Q: The target is the gliding motility lipoprotein GldH from Saprospirales.

Target sequence: MRLTPLMLAASVTLLLASCGPDVVFDQSYDLPEAHWTYADTLDFELEVTDTLAIFDLFLNLSHAVDFPNQNLYVQLYTQFPNQERMQKLVSLELADKAGDWYGRCGSEWCELSIPIQEDAFFNLPGAYRITLEQFSRTDTLAGIRRLGIQLIDTGKKRQVQTGESQ

Starting minibinder: DEEEEHRVLYIDFVEEAKREDDPEELEELLEAVEELAEEHPDFYNPEIVKDFRELVEERIEEL

Folding the sequences together gives this model.
Amino acid sequence: MRLTPLMLAASVTLLLASCGPDVVFDQSYDLPEAHWTYADTLDFELEVTDTLAIFDLFLNLSHAVDFPNQNLYVQLYTQFPNQERMQKLVSLELADKAGDWYGRCGSEWCELSIPIQEDAFFNLPGAYRITLEQFSRTDTLAGIRRLGIQLIDTGKKRQVQTGESQ
Amino acid sequence: DEEEEHRVLYIDFVEEAKREDDPEELEELLEAVEELAEEHPDFYNPEIVKDFRELVEERIEEL
Repeated sequence: MRLTPLMLAASVTLLLASCGPDVVFDQSYDLPEAHWTYADTLDFELEVTDTLAIFDLFLNLSHAVDFPNQNLYVQLYTQFPNQERMQKLVSLELADKAGDWYGRCGSEWCELSIPIQEDAFFNLPGAYRITLEQFSRTDTLAGIRRLGIQLIDTGKKRQVQTGESQ
Repeated sequence: DEEEEHRVLYIDFVEEAKREDDPEELEELLEAVEELAEEHPDFYNPEIVKDFRELVEERIEEL
């Protein structure tokens, strides 16, 4: 009788530990009326403790099936624990050359996960802020209802002796 | 709006750099962005110029 509850607890723990990719950050914003303006920047705050871990960074979005462009430009800002800031213009490719959406589409909305940086790592422990800024040709971008960041631990580790630029 | 005009203009430079296959034309695109940074440093800040330079250099290495 005393061993049965312990074995059940251990079994449940093992099942939970063995599932799927190791998602360590996953946050999304819903955009009211599916409109995104230049001023409506999206902030994602994460705490990093393992500077040797290697991650994959994804951008998750939901766009209208009638979205007028095959790509979407976004400025990605990273504020580091030492208050330094970097920026990079990212082109989010939504469709292939034939104009077919990459995402999984229903009647009104396509859901898409885009790898924006593979084999990423964080040189400093502490608080990071990632900010997404809409960088299209118009201040009010229609047809994006949800945008988020997902960080997956690859299980790989970097070697510090090989340099730290990334 | 002047900021919106520069967003459109910068996107045009980025798209041209992605499709240009002549290394000399790629260098000319970079020089044009660097001149814009001298004239409009509030929009073409050092990080934007650095990002565009990296794009051009990567494109040239692919050719």

A: All structures and changes in binding described here are computed predictions, with nothing measured.

Q: How does the first candidate fare, with binder mutations R7Q, I11S and F43L?

A: It underperforms the starting design badly in silico, with no reliable pose. In helix 1, Arg7 forms a salt bridge with target Glu133, and Ile11 nestles against target Tyr73, Phe135, Ser136 and Arg137. Both touch target Phe135, as does the binder's loop residue Phe43. Losing charge and nonpolar surface together probably hurts, but the effects cannot be separated.

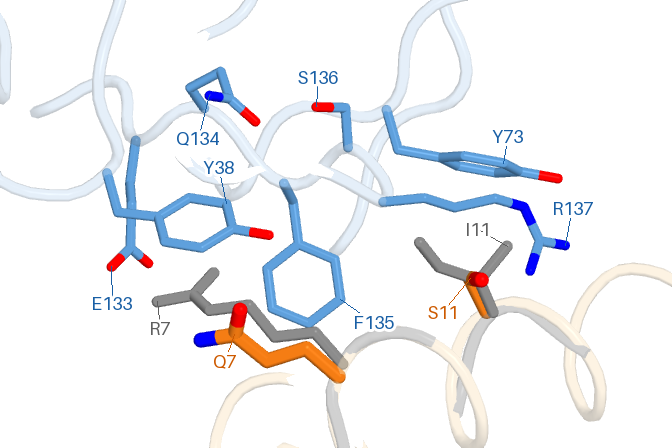
R7Q and I11S overlaid on the earlier pose, with old side chains gray, new ones orange and target residues, including Glu133 and Phe135, blue. Each close-up shows one of several predicted models, with close polar atoms joined by dashes; a bond that most other predictions lack is treated as absent in the text.

Q: What about I11M alone?

A: It underperforms by a wide margin, and its placement is uncertain. Flexible methionine may fill the space by target Tyr73 and Phe135 less well than compact, branched isoleucine.

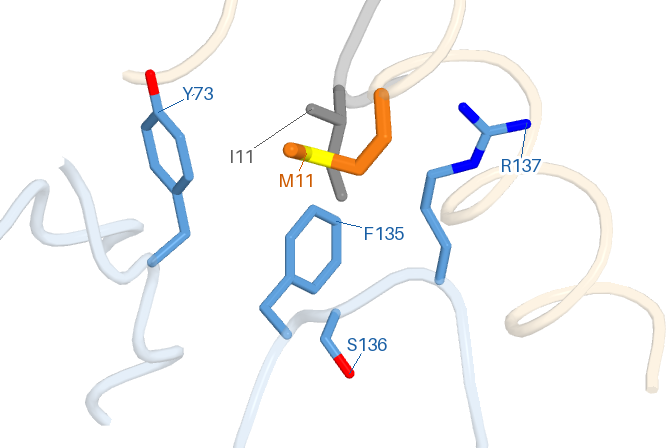
I11M beside target Tyr73, Phe135, Ser136 and Arg137.

Q: And V8F, V14L and N45S together?

A: This candidate underperforms. In helix 1, Phe8 keeps valine's contact with target Arg137, while Leu14 trades target Leu89 for Tyr73. Loop position 45 still only grazes target Gln87. Binder Lys18 gains a hydrogen bond, but Phe43 and Asp51 lose packing, perhaps because the larger side chains shift the binder.

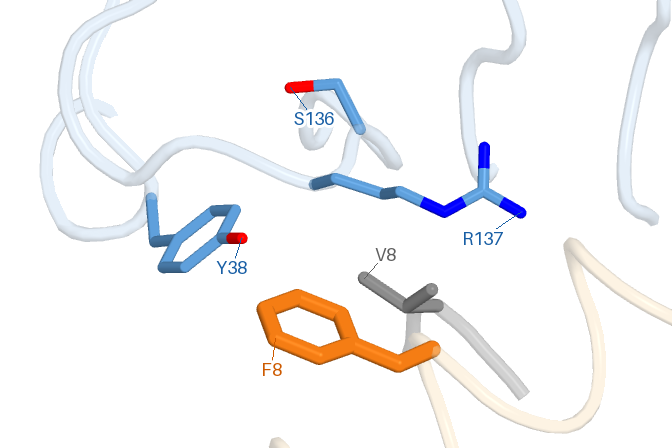
V8F with target Tyr38, Ser136 and Arg137.

Q: What happens with V8E, I11W and D12Y?

A: The candidate heavily underperforms, and no dependable pose emerges. All three original residues meet target Arg137, Asp12 through a salt bridge. Tyrosine lacks that charge, and tryptophan may be too bulky.

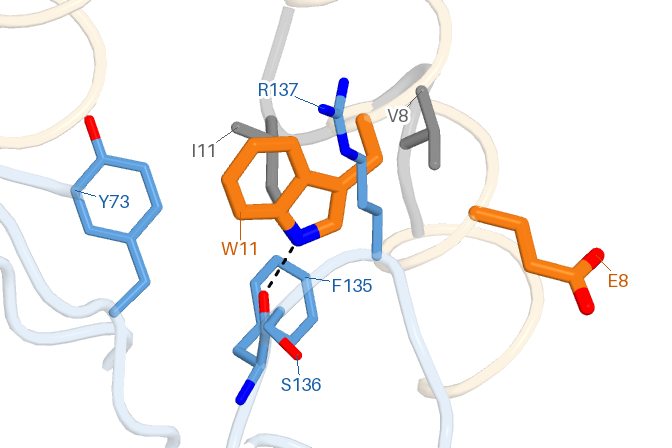
I11W and V8E near target Tyr73, Phe135 and Arg137.

Q: How does E15D do?

A: It outperforms the starting design in silico and becomes the best design so far. Like glutamate, this helix 1 aspartate hydrogen-bonds to target Tyr73 and pairs with Arg137. Its shorter reach may draw the helix closer: binder Val14 now touches Tyr73 too, and binder Lys18 gains a hydrogen bond to target Ser91 and a salt bridge with Glu93.

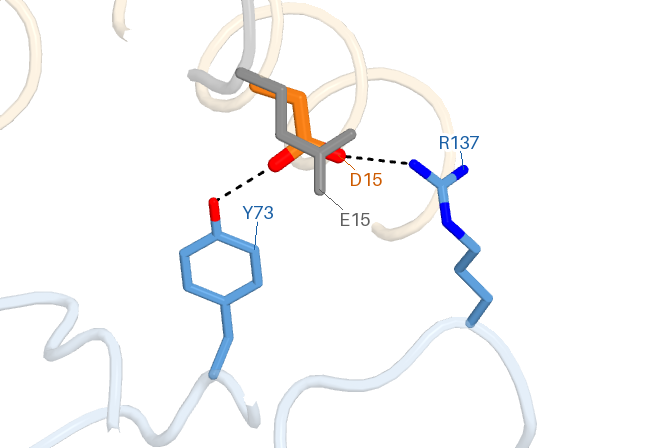
E15D with target Tyr73 and Arg137.

Q: With Asp15 in place, what does V8K do?

A: It sharply underperforms the best design so far. Lysine still lies against target Arg137, where its positive charge is probably unwelcome. Binder Glu4 and Arg7 gain contacts, but Lys18 loses its salt bridge.

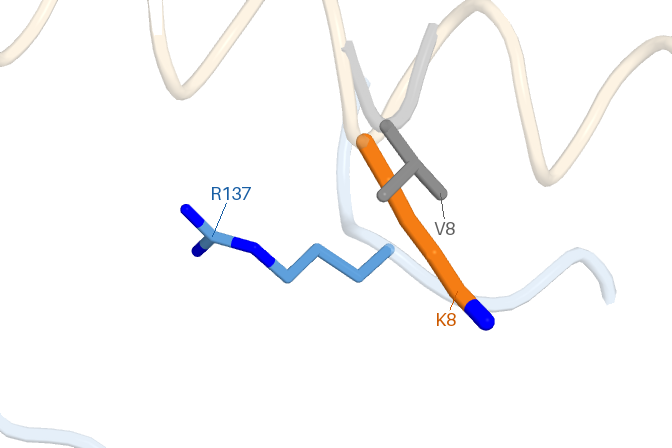
V8K next to target Arg137.

Q: And K18A, E47N and D51Q?

A: They come out about level, so none is kept. Ala18 gives up lysine's contacts, while Asn47 in helix 3 stays against target Gln87. In that same helix, Asp51 pairs with target Lys88 and hydrogen-bonds to the Leu89 backbone; Gln51 instead bonds to target Gln75 and rests on Leu89, possibly offsetting the losses.

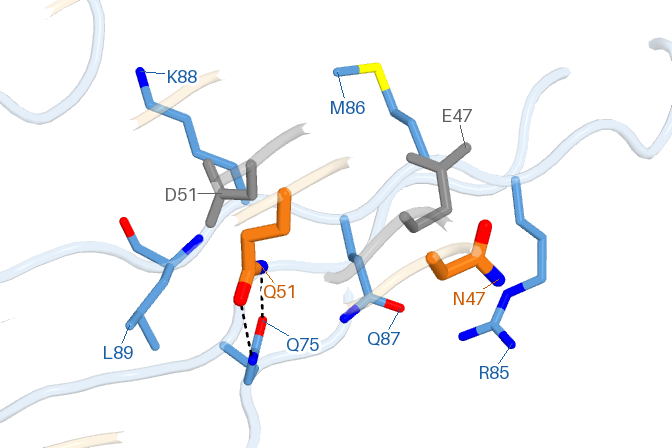
D51Q and E47N near target Gln75, Gln87, Lys88 and Leu89.

Q: What about D51A?

A: It underperforms severely, leaving the pose unresolved. Alanine can make neither aspartate's polar contacts nor glutamine's, suggesting that this position needs a hydrogen-bonding side chain.

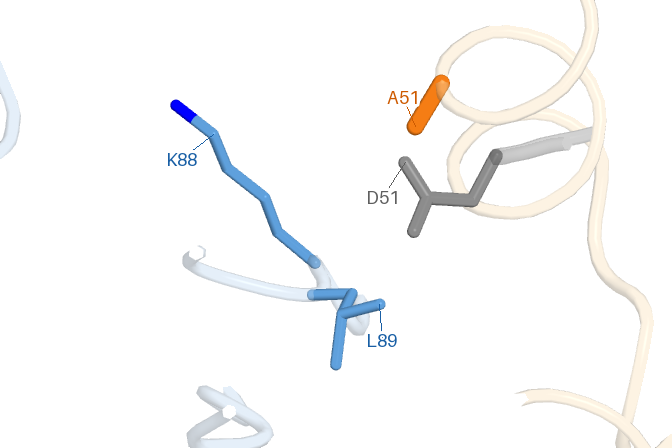
D51A with target Lys88 and Leu89.

Q: How does I11L compare?

A: In silico, it underperforms by a long way. Leucine touches the same target residues as isoleucine, but binder Lys18 and Asp51 lose their salt bridges, and binder Glu3 approaches the like-charged target Glu133. The different branching may reseat the helix.

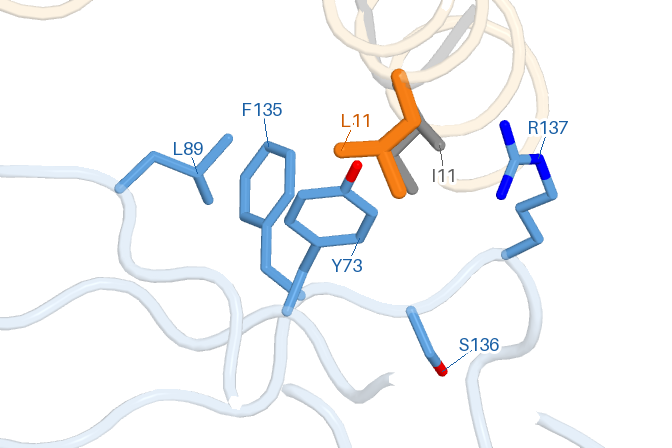
I11L among target Tyr73, Leu89, Phe135 and Arg137.

Q: What comes of V8Y, I11W and V14L?

A: This candidate also greatly underperforms, without a trustworthy pose. The original small side chains lie against target Arg137, Phe135, Tyr73 and Leu89, so enlarging them all plausibly crowds the interface.

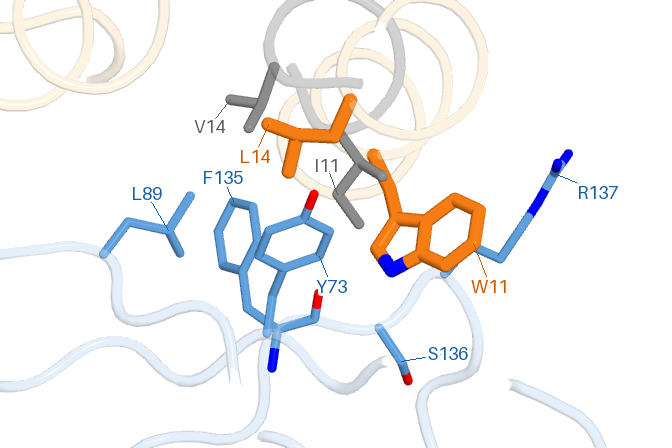
I11W and V14L near target Tyr73, Leu89 and Phe135.

Q: And K18L?

A: It underperforms by a large margin. Leucine cannot replace lysine's bonds to target Ser91 and Glu93, and only brushes Tyr73. Yet the Ala18 combination holds level without those bonds, so their loss may not be the whole explanation.

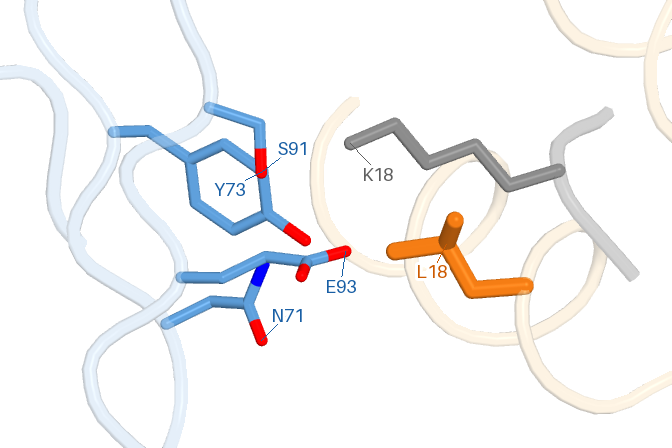
K18L with target Tyr73, Ser91 and Glu93.

Q: What does V14E do?

A: The candidate underperforms drastically and has no clear placement. Valine sits against target Tyr73 and Leu89, a largely nonpolar patch that probably suits a charge poorly.

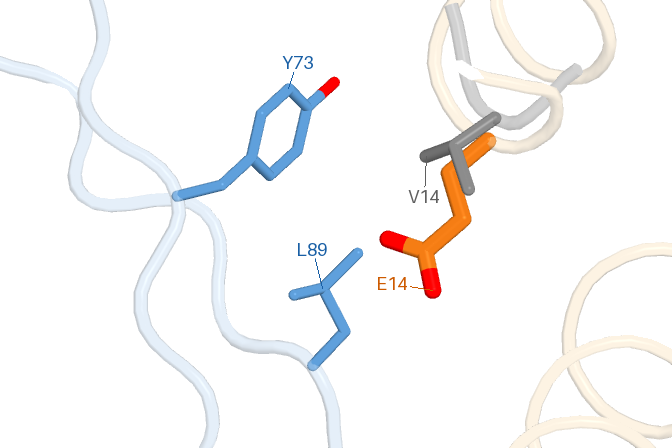
V14E overlaid on the earlier pose, beside target Tyr73 and Leu89.

Q: How about K18R?

A: It strongly underperforms, again without a reliable pose. Arginine keeps the positive charge, but its broader tip may not fit by target Ser91 and Glu93.

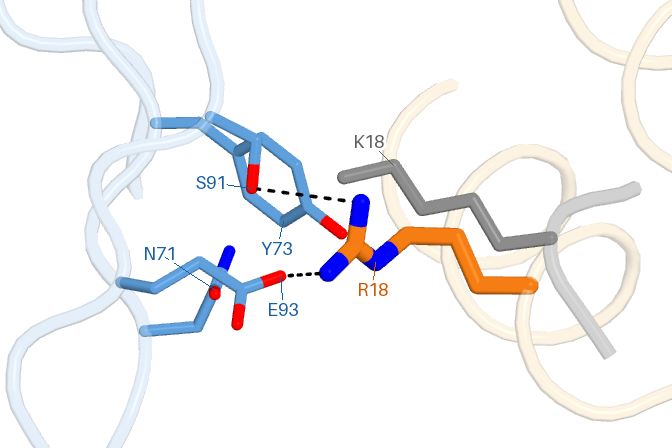
K18R near target Asn71, Ser91 and Glu93.

Q: And V14A?

A: Here the design underperforms by a wide gap. Alanine still touches target Tyr73 but no longer reaches Leu89, suggesting that valine's size matters as well as its nonpolar character.

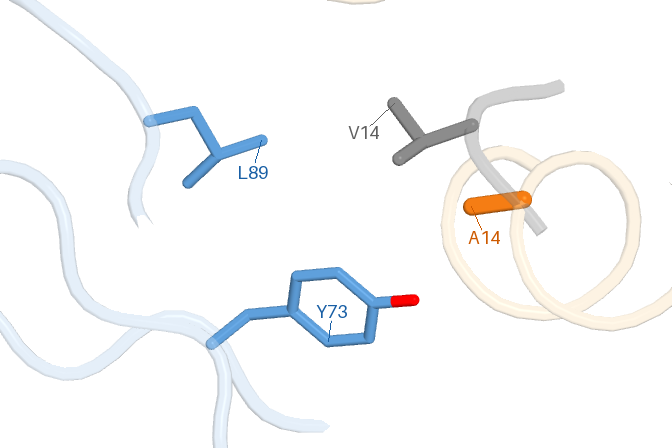
V14A with target Tyr73 and Leu89.

Q: What about I11L, D15E and N45Y?

A: The combination underperforms. Leu11 keeps isoleucine's partners, while Glu15 holds target Arg137 but loses Tyr73, and binder Val14 loses its packing. Tyr45 goes beyond asparagine's glancing contact, lying against target Gln87 and hydrogen-bonding to Gln75 and the Leu89 backbone. That may cushion the helix 1 losses, though N45Y is not tested alone.

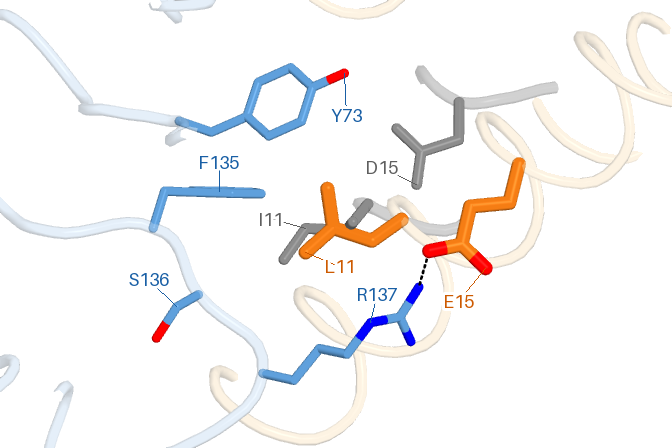
I11L and D15E near target Tyr73, Phe135 and Arg137.

Q: How do E4V, V8T and F13Y fare?

A: Together they outperform the best design so far, and all three carry forward. In helix 1, Val4 keeps the contact with target Tyr38 and adds Asp139, where removing a negative charge may help. Thr8, shaped much like valine, stays against target Arg137, and position 13 has no lasting target contact either way. The gain comes despite binder Lys18 losing its bonds, and no single mutation can be credited.

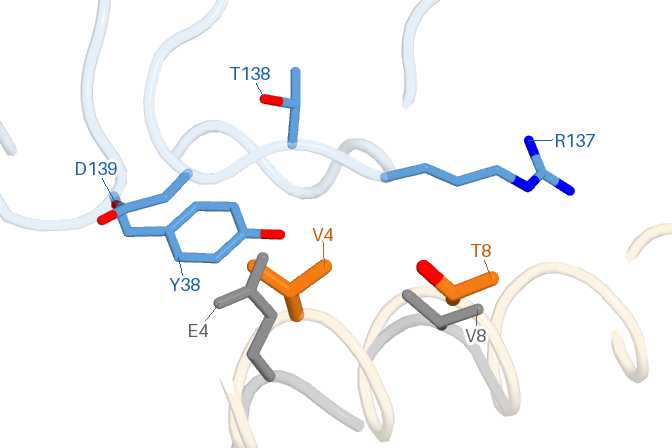
E4V and V8T with target Tyr38, Arg137 and Asp139.

Q: On that background, what does I48F do?

A: It outperforms in silico and is kept. Isoleucine in helix 3 only skims target Gln75 and Gln87, whereas phenylalanine presses against Gln87 and Phe135. Binder Phe43 also regains contact with Phe135, so the new ring probably fills a gap and completes an aromatic cluster.

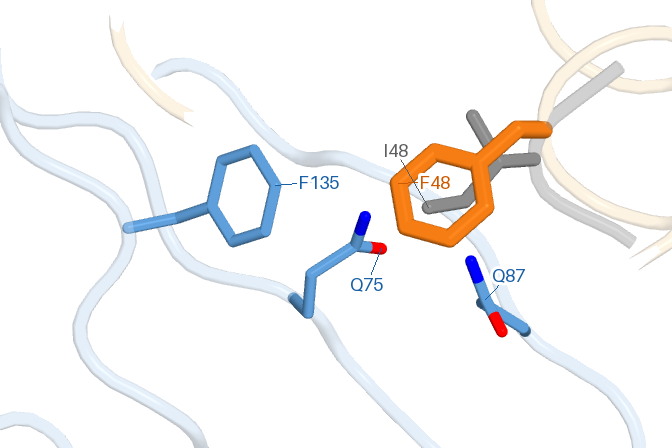
I48F with target Gln75, Gln87 and Phe135.

Q: And I11V?

A: It roughly ties the best design so far and is not adopted. Valine keeps target Tyr73, Phe135 and Arg137 but misses Ser136, and binder Phe43 slips off Phe135. Valine shares isoleucine's branching near the backbone, which may explain why it is tolerated.

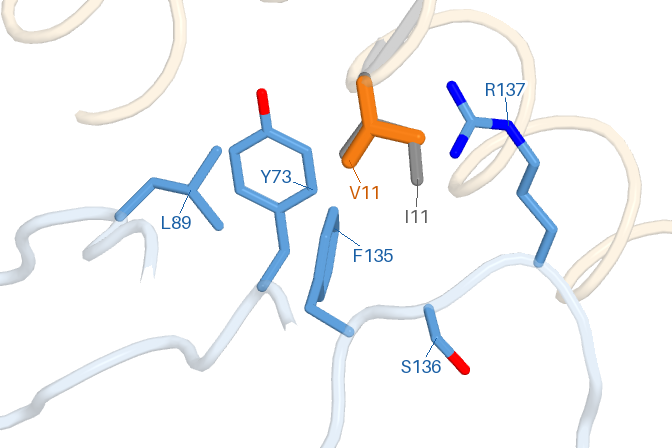
I11V among target Tyr73, Phe135, Ser136 and Arg137.

Q: What about F43Y?

A: It makes no appreciable difference in silico, so Phe43 stays. Tyrosine loses steady contact with target Phe135, suggesting that this loop contact is dispensable, at least with binder Phe48 present.

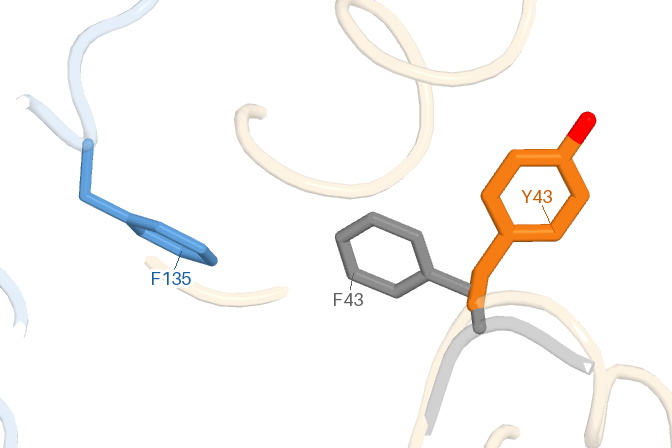
F43Y beside target Phe135.

Q: Which design is best overall?

A: The one carrying E4V, V8T, F13Y, E15D and I48F. It far outperforms the starting design in silico, with a confidently predicted interface.

Final sequence: DEEVEHRTLYIDYVDEAKREDDPEELEELLEAVEELAEEHPDFYNPEFVKDFRELVEERIEEL

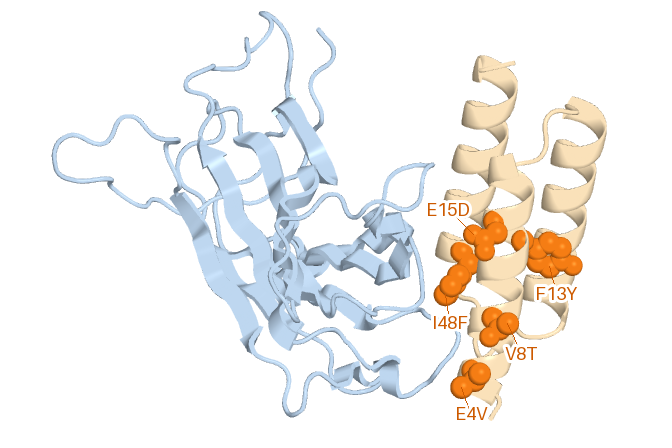
The final complex, with the target pale blue, the binder pale orange and the side chains that differ from the start as orange spheres.

Q: What does this target want from a binder?

A: The predictions favor compact, branched side chains along helix 1: isoleucine or valine at 11, against target Tyr73 and Phe135, and valine at 14, against Tyr73 and Leu89. Binder Arg7, Tyr10 and Phe48 surround target Phe135, with the ring at 48 a clear predicted gain. Val4 and Thr8 are favored as part of a group.

Polar contacts frame this core. Binder Asp12 and Asp15 pair with target Arg137, with aspartate preferred to glutamate at 15, and binder Arg7 pairs with target Glu133. Position 51 appears to need a polar group, such as aspartate reaching target Lys88 and the Leu89 backbone. Lysine suits 18, near target Ser91, though its salt bridge seems optional.

The predictions disfavor lysine at 8, methionine or leucine at 11, alanine or glutamate at 14, leucine or arginine at 18, and alanine at 51. Added bulk at 8, 11 and 14 also fares poorly in the combinations tried.